Student: How can a small binder hold a site that mixes exposed hydrophobic side chains with charges of both signs?

Tutor: It has to cover the nonpolar patches while keeping the nearby charges paired or in water. Here the target is PDZ and LIM domain protein 7-like, from Haplorrhini, possibly just one domain of it. Every structure and binding effect we discuss comes from computation, not measurement.

Student: The target sequence is: MDSFKVVLEGPAPWGFRLQGGKDFNVPLSISRLTPGGKAAQAGVVVGDWVLSIDGENAGSLTHIEAQNKIRACGERLRLGLSRAQPAQSKPQKVGSGRAPGGGR

The starting binder, a 69-residue minibinder, is: QSPEEYVPEDVTEAELEEKLKFYKAGLARNRRKIRNSSGKSRRKYRKHYREILILYRAARIVLARKRAQ

Backbone model:
């Protein structure tokens, strides 16, 4: 399972919605992307797990704590993400440009 | 804190109904865990319950406002 980071340039909106968190006993993840928004343009996809927000571990945050941390960021939001990969899928051509969506 | 701070500005009525189901399930799970725990664990589950309750109440308020439009 590989992690990766994206950096979104401000200001909000960031173009994604969250679901889950420690209080729900499910991982914090991206539940929706705004088409054409900052997160989707940066390559975020629905289902990505959120491992860190601005360099801080997100694994113990409740849903509201995560929202508040994102809201408190300034000119730039840095997300550490993880994406499930097929164990060995057929190679896919990279390079379909994507633009994407808004988080809160 | 305003309810709108915890609910997306462009949320639909259908999306709010789905969120309410999800939040109700989270409340029920944490209520059971509170009953079945003590000490530090119980305090943790009470905190989780309170935070989900904030989300639940905010979604209820916004849904009611949308339905009154």
């Amino acid at each position: 399972m590989d992690s990766f980071k994206v950096v979104l340039e401000g200001p909000a909106p960031w173009g994604f919605r969250l679901q889950g968190g420690k209080d729900f006993n499910v991982p914090l993840s991206i539940s929706r992307l705004t088409p054409g928004g900052k997160a989707a343009q940066a390559g975020v996809v629905v289902g990505d797990w959120v491992l860190s927000i601005d360099g801080e571990n997100a694994g113990s945050l409740t849903h509201i704590e995560a929202q508040n941390k994102i809201r408190a960021c300034g000119e730039r939001l840095r997300l550490g993400l993880s994406r499930a990969q097929p164990a060995q899928s057929k190679p896919q051509k990279v390079g379909s440009g994507r633009a994407p969506g808004g988080g809160r | 804190q305003s309810p709108e701070e915890y609910v997306p500005e462009d949320v639909t009525e259908a999306e709010l109904e789905e969120k309410l189901k999800f939040y109700k399930a989270g409340l029920a799970r944490n209520r059971r865990k509170i009953r079945n725990s003590s000490g530090k664990s119980r305090r943790k589950y009470r905190k989780h319950y309170r935070e989900i309750l904030i989300l639940y109440r905010a979604a209820r308020i916004v849904l009611a406002r949308k339905r009154a439009q």

What happens with aspartate in place of the binder's Glu51? In the second helix, it hydrogen-bonds to target Thr62, rests against Thr62 and Ile64, and lies near the negative Asp23 and Glu65.

Tutor: This is expected to reduce affinity. Asp51 keeps the same partners and the same repulsion, and binder Gln1 gains a hydrogen bond to target Asn68, so the contacts don't explain the decline. The starting binder remains the best design so far.

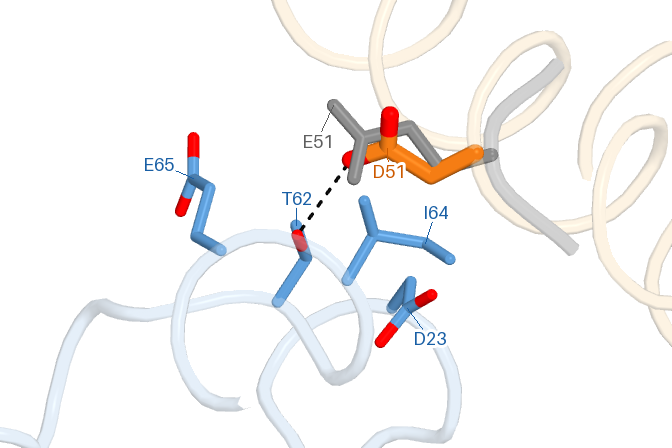
Aspartate in place of Glu51 near target Asp23, Thr62, Ile64 and Glu65, with the old side chain gray, the new one orange and target residues blue. In every panel, a dashed line is a polar contact in that particular model; the text goes by what most predictions agree on, which may be fewer bonds.

Student: And glutamine in place of Glu15, which forms salt bridges from the first helix to target Arg17 and Arg32?

Tutor: The modelled interface deteriorates sharply, and no reliable binding position emerges. Glutamine is similar in size but neutral, so the lost charge pairing probably matters.

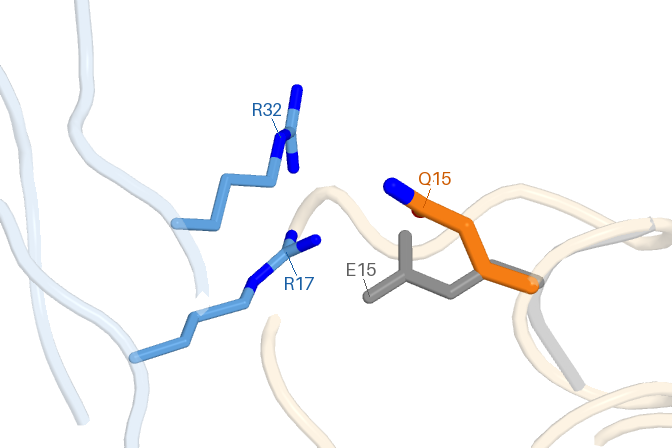
Glutamine in place of Glu15, overlaid on the earlier pose by target Arg17 and Arg32.

Student: His48, in the second helix, lies against target Lys22 and Asp23. What about lysine in its place?

Tutor: That is expected to reduce affinity greatly, leaving the binder's placement uncertain. Lysine might pair with Asp23, but it gives up a flat ring and could repel Lys22.

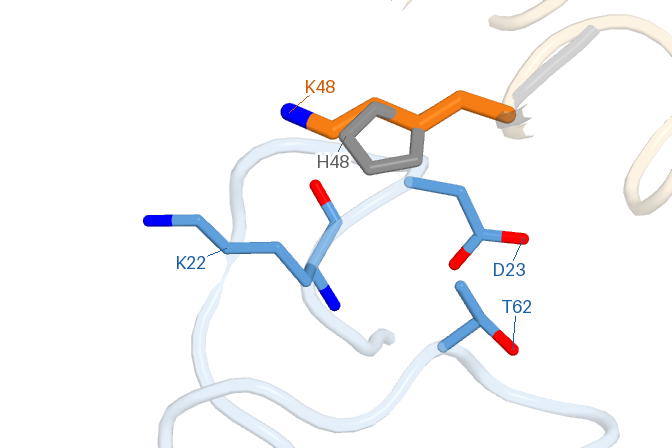
Lysine in place of His48, overlaid on the earlier pose by target Lys22, Asp23 and Thr62.

Student: How about methionine in place of Ile54, which touches target Ile64 from the same helix?

Tutor: The modelled interface deteriorates badly, with no settled arrangement. Both side chains are hydrophobic, so isoleucine's compact, branched shape may be what counts.

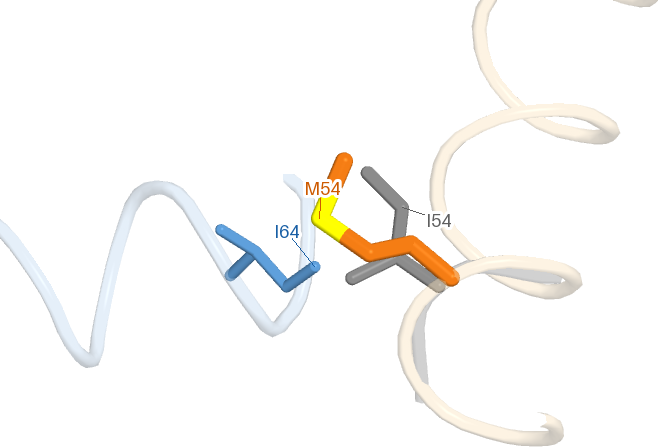
Methionine in place of Ile54, overlaid on the earlier pose by target Ile64.

Student: Suppose glycine in place of Glu5 joins aspartate in place of Glu51. Glu5, in the opening loop, makes a backbone hydrogen bond to target Arg71, while Glu51 meets Thr62 and Ile64.

Tutor: The pair is expected to reduce affinity steeply, and the complex becomes doubtful. Asp51 is already unfavorable alone, and glycine may add to that by loosening the loop.

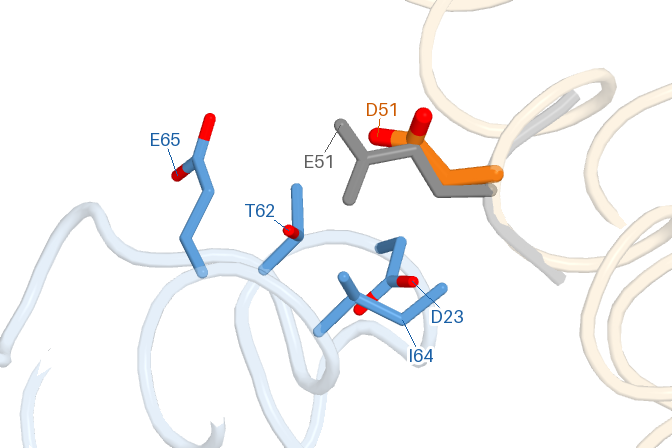
Aspartate in place of Glu51, overlaid on the earlier pose by target Asp23, Thr62, Ile64 and Glu65.

Student: What about isoleucine in place of Glu9, a loop residue salt-bridged to target Arg104, with alanine in place of Ile54, the contact with Ile64?

Tutor: The modelled interface deteriorates severely, with no dependable fit. One substitution removes a charge and the other removes hydrophobic bulk, and either could be responsible.

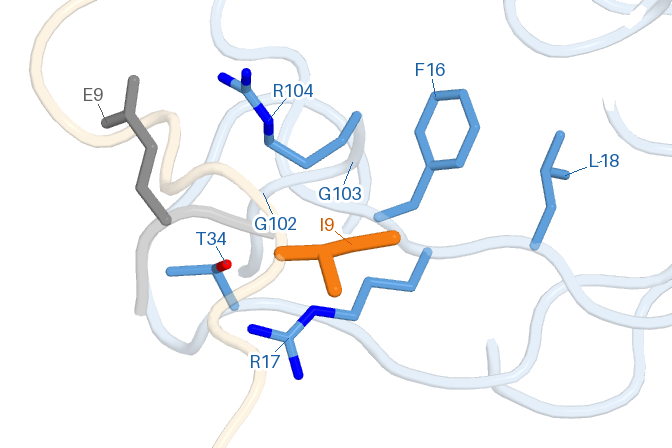
Isoleucine in place of Glu9, overlaid on the earlier pose near target Arg17, Thr34 and Arg104.

Student: And lysine in place of Glu9, Arg104's partner, with methionine in place of Phe22, which leans on target Phe24 from the first helix?

Tutor: Together they are expected to reduce affinity by a wide margin, and the docking is unclear. Lysine could repel the arginine and methionine gives up ring-to-ring contact, but their effects can't be separated.

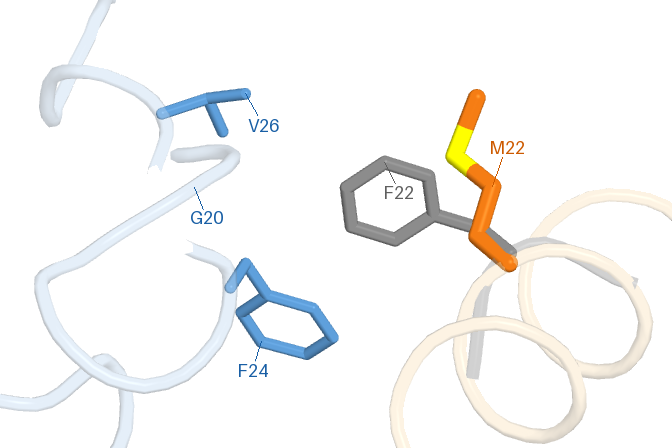
Methionine in place of Phe22, overlaid on the earlier pose by target Gly20, Phe24 and Val26.

Student: Take leucine in place of Glu5, beside target Arg71, and aspartate in place of Tyr23, a first-helix contact with target Phe24.

Tutor: The modelled interface deteriorates drastically, without a trustworthy orientation. A small charged group would cover Phe24 poorly, though the leucine may also contribute.

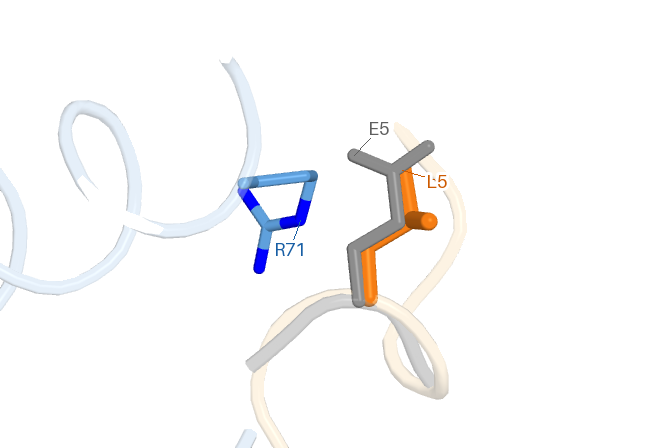
Leucine in place of Glu5, overlaid on the earlier pose by target Arg71.

Student: What does proline in place of Glu9, the residue paired with target Arg104, do alone?

Tutor: It is expected to reduce affinity heavily, and the binder has no clear seat. Proline both removes the charge and restricts the backbone, so the salt bridge need not be the whole explanation.

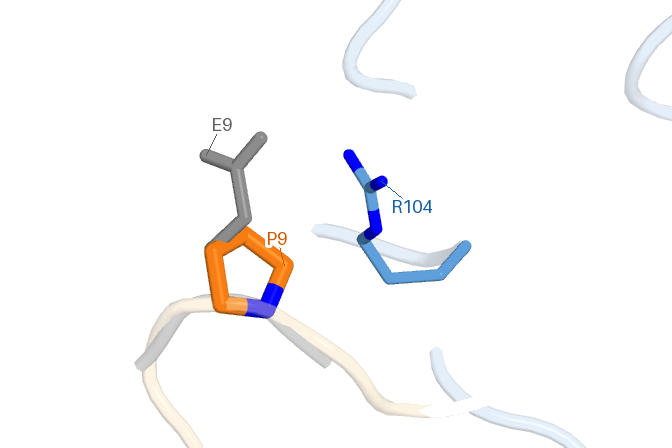
Proline in place of Glu9, overlaid on the earlier pose by target Arg104.

Student: Binder Tyr6 reaches target Ile64 from the loop, and Phe22 meets target Phe24. What about methionine in place of Tyr6 and isoleucine in place of Phe22?

Tutor: The modelled interface deteriorates greatly, and its geometry can't be trusted. Both positions stay hydrophobic but lose their rings, which suggests that shape matters at one or both.

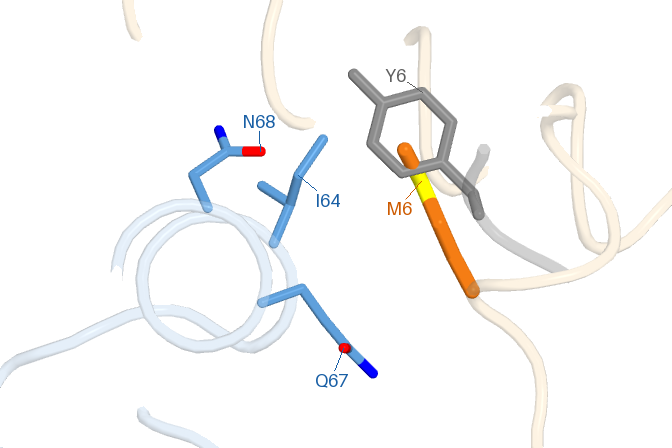
Methionine in place of Tyr6, with target Ile64, Gln67 and Asn68.

Student: And just glutamate in place of Phe22, against target Phe24?

Tutor: This is expected to reduce affinity sharply, with no convincing complex. Losing the ring likely uncovers Phe24, and a carboxylate is costly to bury there.

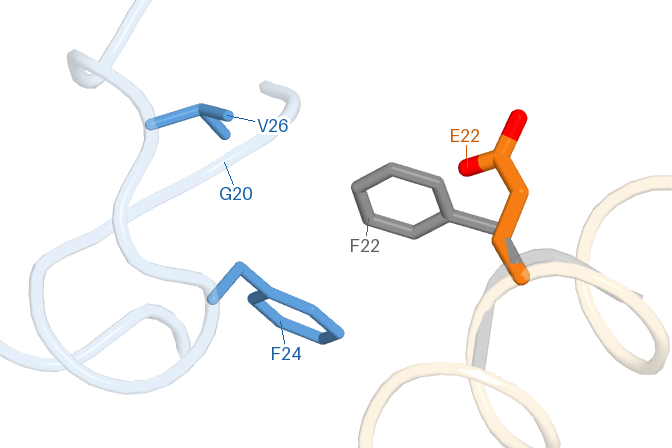
Glutamate in place of Phe22, overlaid on the earlier pose by target Gly20, Phe24 and Val26.

Student: Consider phenylalanine in place of Tyr6 and leucine in place of Glu51. Both old residues touch target Ile64, and Glu51 also hydrogen-bonds to Thr62.

Tutor: The modelled interface deteriorates badly, leaving the fit unresolved. Leucine should relieve the repulsion from Asp23 and Glu65, but both new side chains give up hydrogen-bonding groups, and either loss could outweigh that relief.

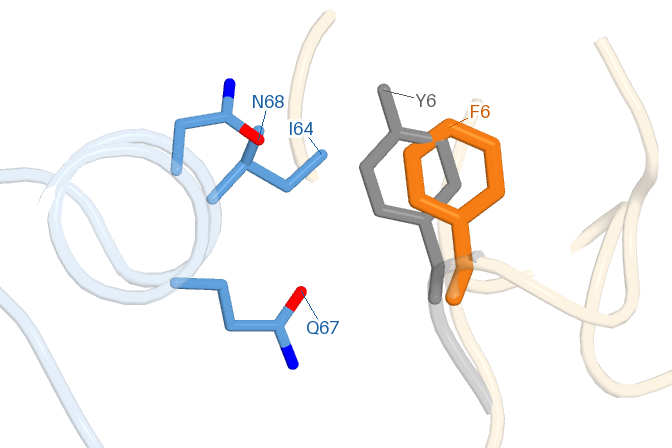
Phenylalanine in place of Tyr6, overlaid on the earlier pose by target Ile64, Gln67 and Asn68.

Student: What about phenylalanine in place of Tyr23, next to target Phe24?

Tutor: That is expected to reduce affinity severely, and no firm placement appears. Only a hydroxyl is removed, and it has no evident partner on the target, so the contacts leave this unexplained.

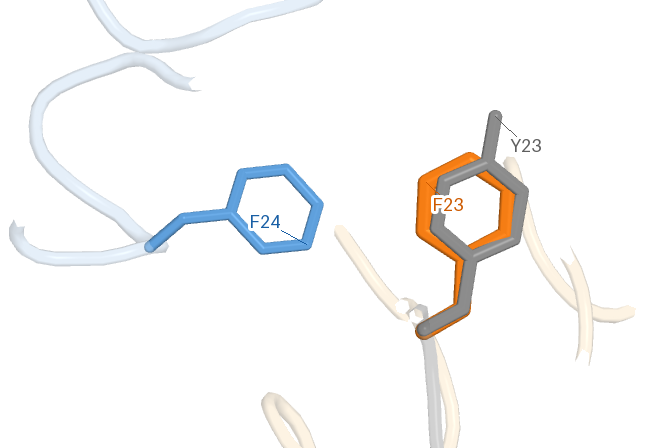
Phenylalanine in place of Tyr23, overlaid on the earlier pose by target Phe24.

Student: In the second helix, Ile52 touches target Asp23 and Phe24, while Leu55 touches Phe24, His63 and Ile64. What of valine in place of Ile52 with asparagine in place of Leu55?

Tutor: The modelled interface deteriorates steeply, with no credible docking. One side chain shrinks and the other turns polar, which together probably weakens the hydrophobic center.

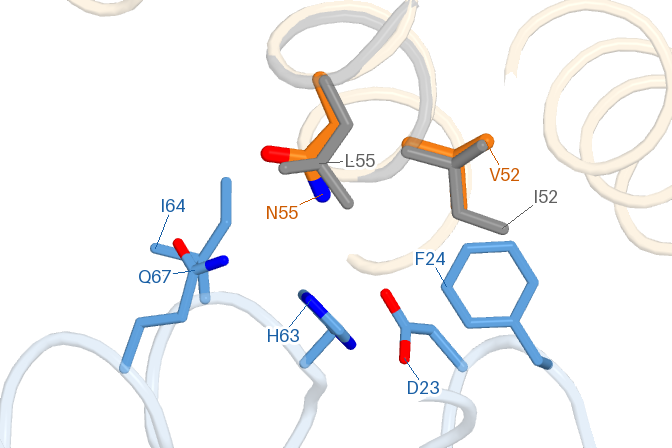
Valine in place of Ile52 and asparagine in place of Leu55, overlaid on the earlier pose by target Asp23, Phe24, His63 and Ile64.

Student: And tyrosine in place of Arg29, which only grazes target Phe24 and Asn25 from the first helix, with lysine in place of Leu55, among Phe24, His63 and Ile64?

Tutor: They are expected to reduce affinity greatly, and the arrangement is uncertain. Burying lysine's charge is a plausible cause, although tyrosine's role isn't isolated.

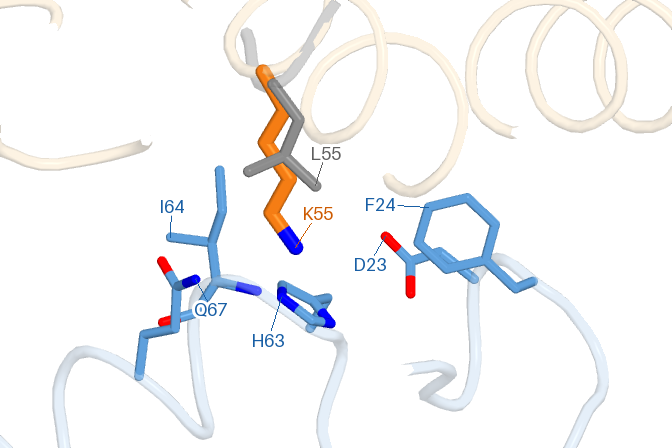
Lysine in place of Leu55, overlaid on the earlier pose by target Phe24, His63 and Ile64.

Student: How does leucine in place of Glu9 fare with isoleucine in place of Phe22? The old residues meet target Arg104 and Phe24, respectively.

Tutor: The modelled interface deteriorates heavily, with no reliable orientation. A salt bridge and an aromatic contact disappear together, so neither can be singled out.

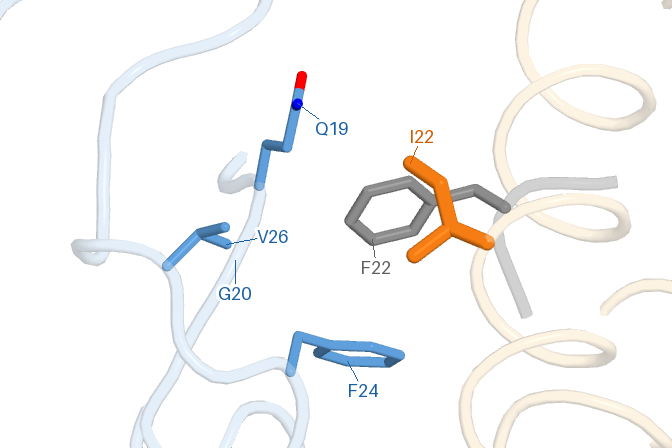
Isoleucine in place of Phe22, with target Gln19, Gly20, Phe24 and Val26.

Student: What about lysine in place of Glu5, with its backbone hydrogen bond to target Arg71?

Tutor: It is expected to enhance affinity, and this becomes the best design so far. Lys5 lies against Arg71 despite their like charges. Its long carbon chain may supply packing while its tip stays in water, though that is only an inference.

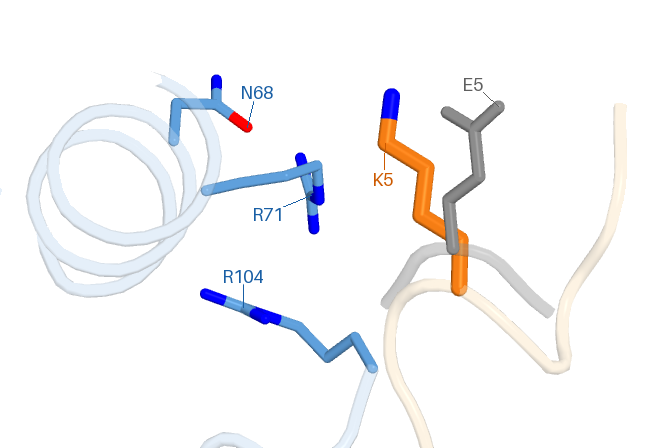
Lysine in place of Glu5, with target Asn68, Arg71 and Arg104.

Student: Keeping Lys5, what about aspartate in place of Pro8 and tyrosine in place of His48? Pro8 touches target Arg17 from the loop, and His48 touches Lys22 and Asp23.

Tutor: The modelled interface improves, and both substitutions are kept. Asp8 stays against Arg17 and forms a salt bridge with it, while binder Glu15 loses its own bridge to that arginine. Tyr48 retains Lys22 and Asp23 and also reaches Thr62, and binder Tyr6 gains a backbone hydrogen bond to target Gln67. The new charge pair, the larger ring or both may account for the gain.

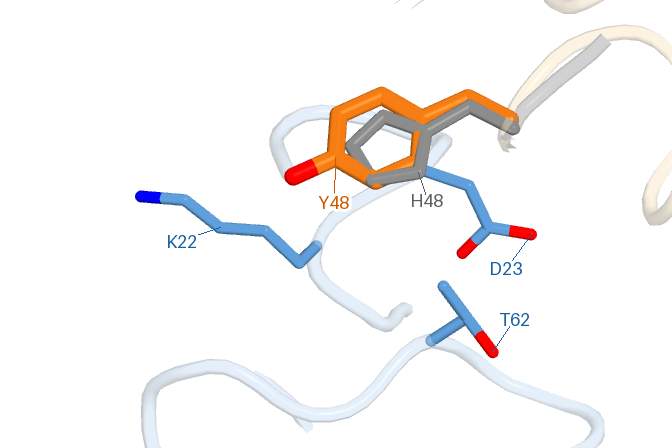
Tyrosine in place of His48, with target Lys22, Asp23 and Thr62.

Student: Which design comes out best overall?

Tutor: The one carrying Lys5, Asp8 and Tyr48. It is expected to enhance affinity greatly over the start, and its modelled interface is a confident one.

Its sequence is: QSPEKYVDEDVTEAELEEKLKFYKAGLARNRRKIRNSSGKSRRKYRKYYREILILYRAARIVLARKRAQ

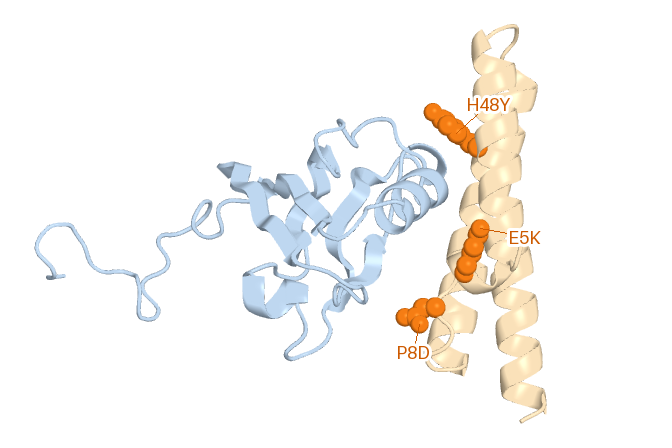
The whole final complex, with the target pale blue, the binder pale orange and the side chains that differ from the start as orange spheres.

Student: So what does this target want from a binder?

Tutor: The predictions favor a closely fitted hydrophobic center. Binder Phe22, Tyr23, Ile52 and Leu55 surround target Phe24, while Tyr6, Ile54 and Leu55 cover target Ile64. That suggests aromatic rings at binder positions 6, 22 and 23 and branched nonpolar side chains at 52, 54 and 55, though Tyr6, Ile52 and Leu55 are only ever changed alongside another residue.

Around that center, they favor an acidic partner for target Arg17, lysine at binder position 5 against Arg71, and a ring at 48 over Lys22 and Asp23. Binder Glu51 keeps its hydrogen bond to Thr62, Lys47 pairs with Glu65, and Asn30 bonds to the backbone of Asp23.

They disfavor charges against Phe24, lysine at 48, and even mild substitutions at Tyr23, Glu51 and Ile54. Glu9 and Glu15 also deserve caution: neither holds a salt bridge in the final model, yet every design that replaces one is predicted to be far worse.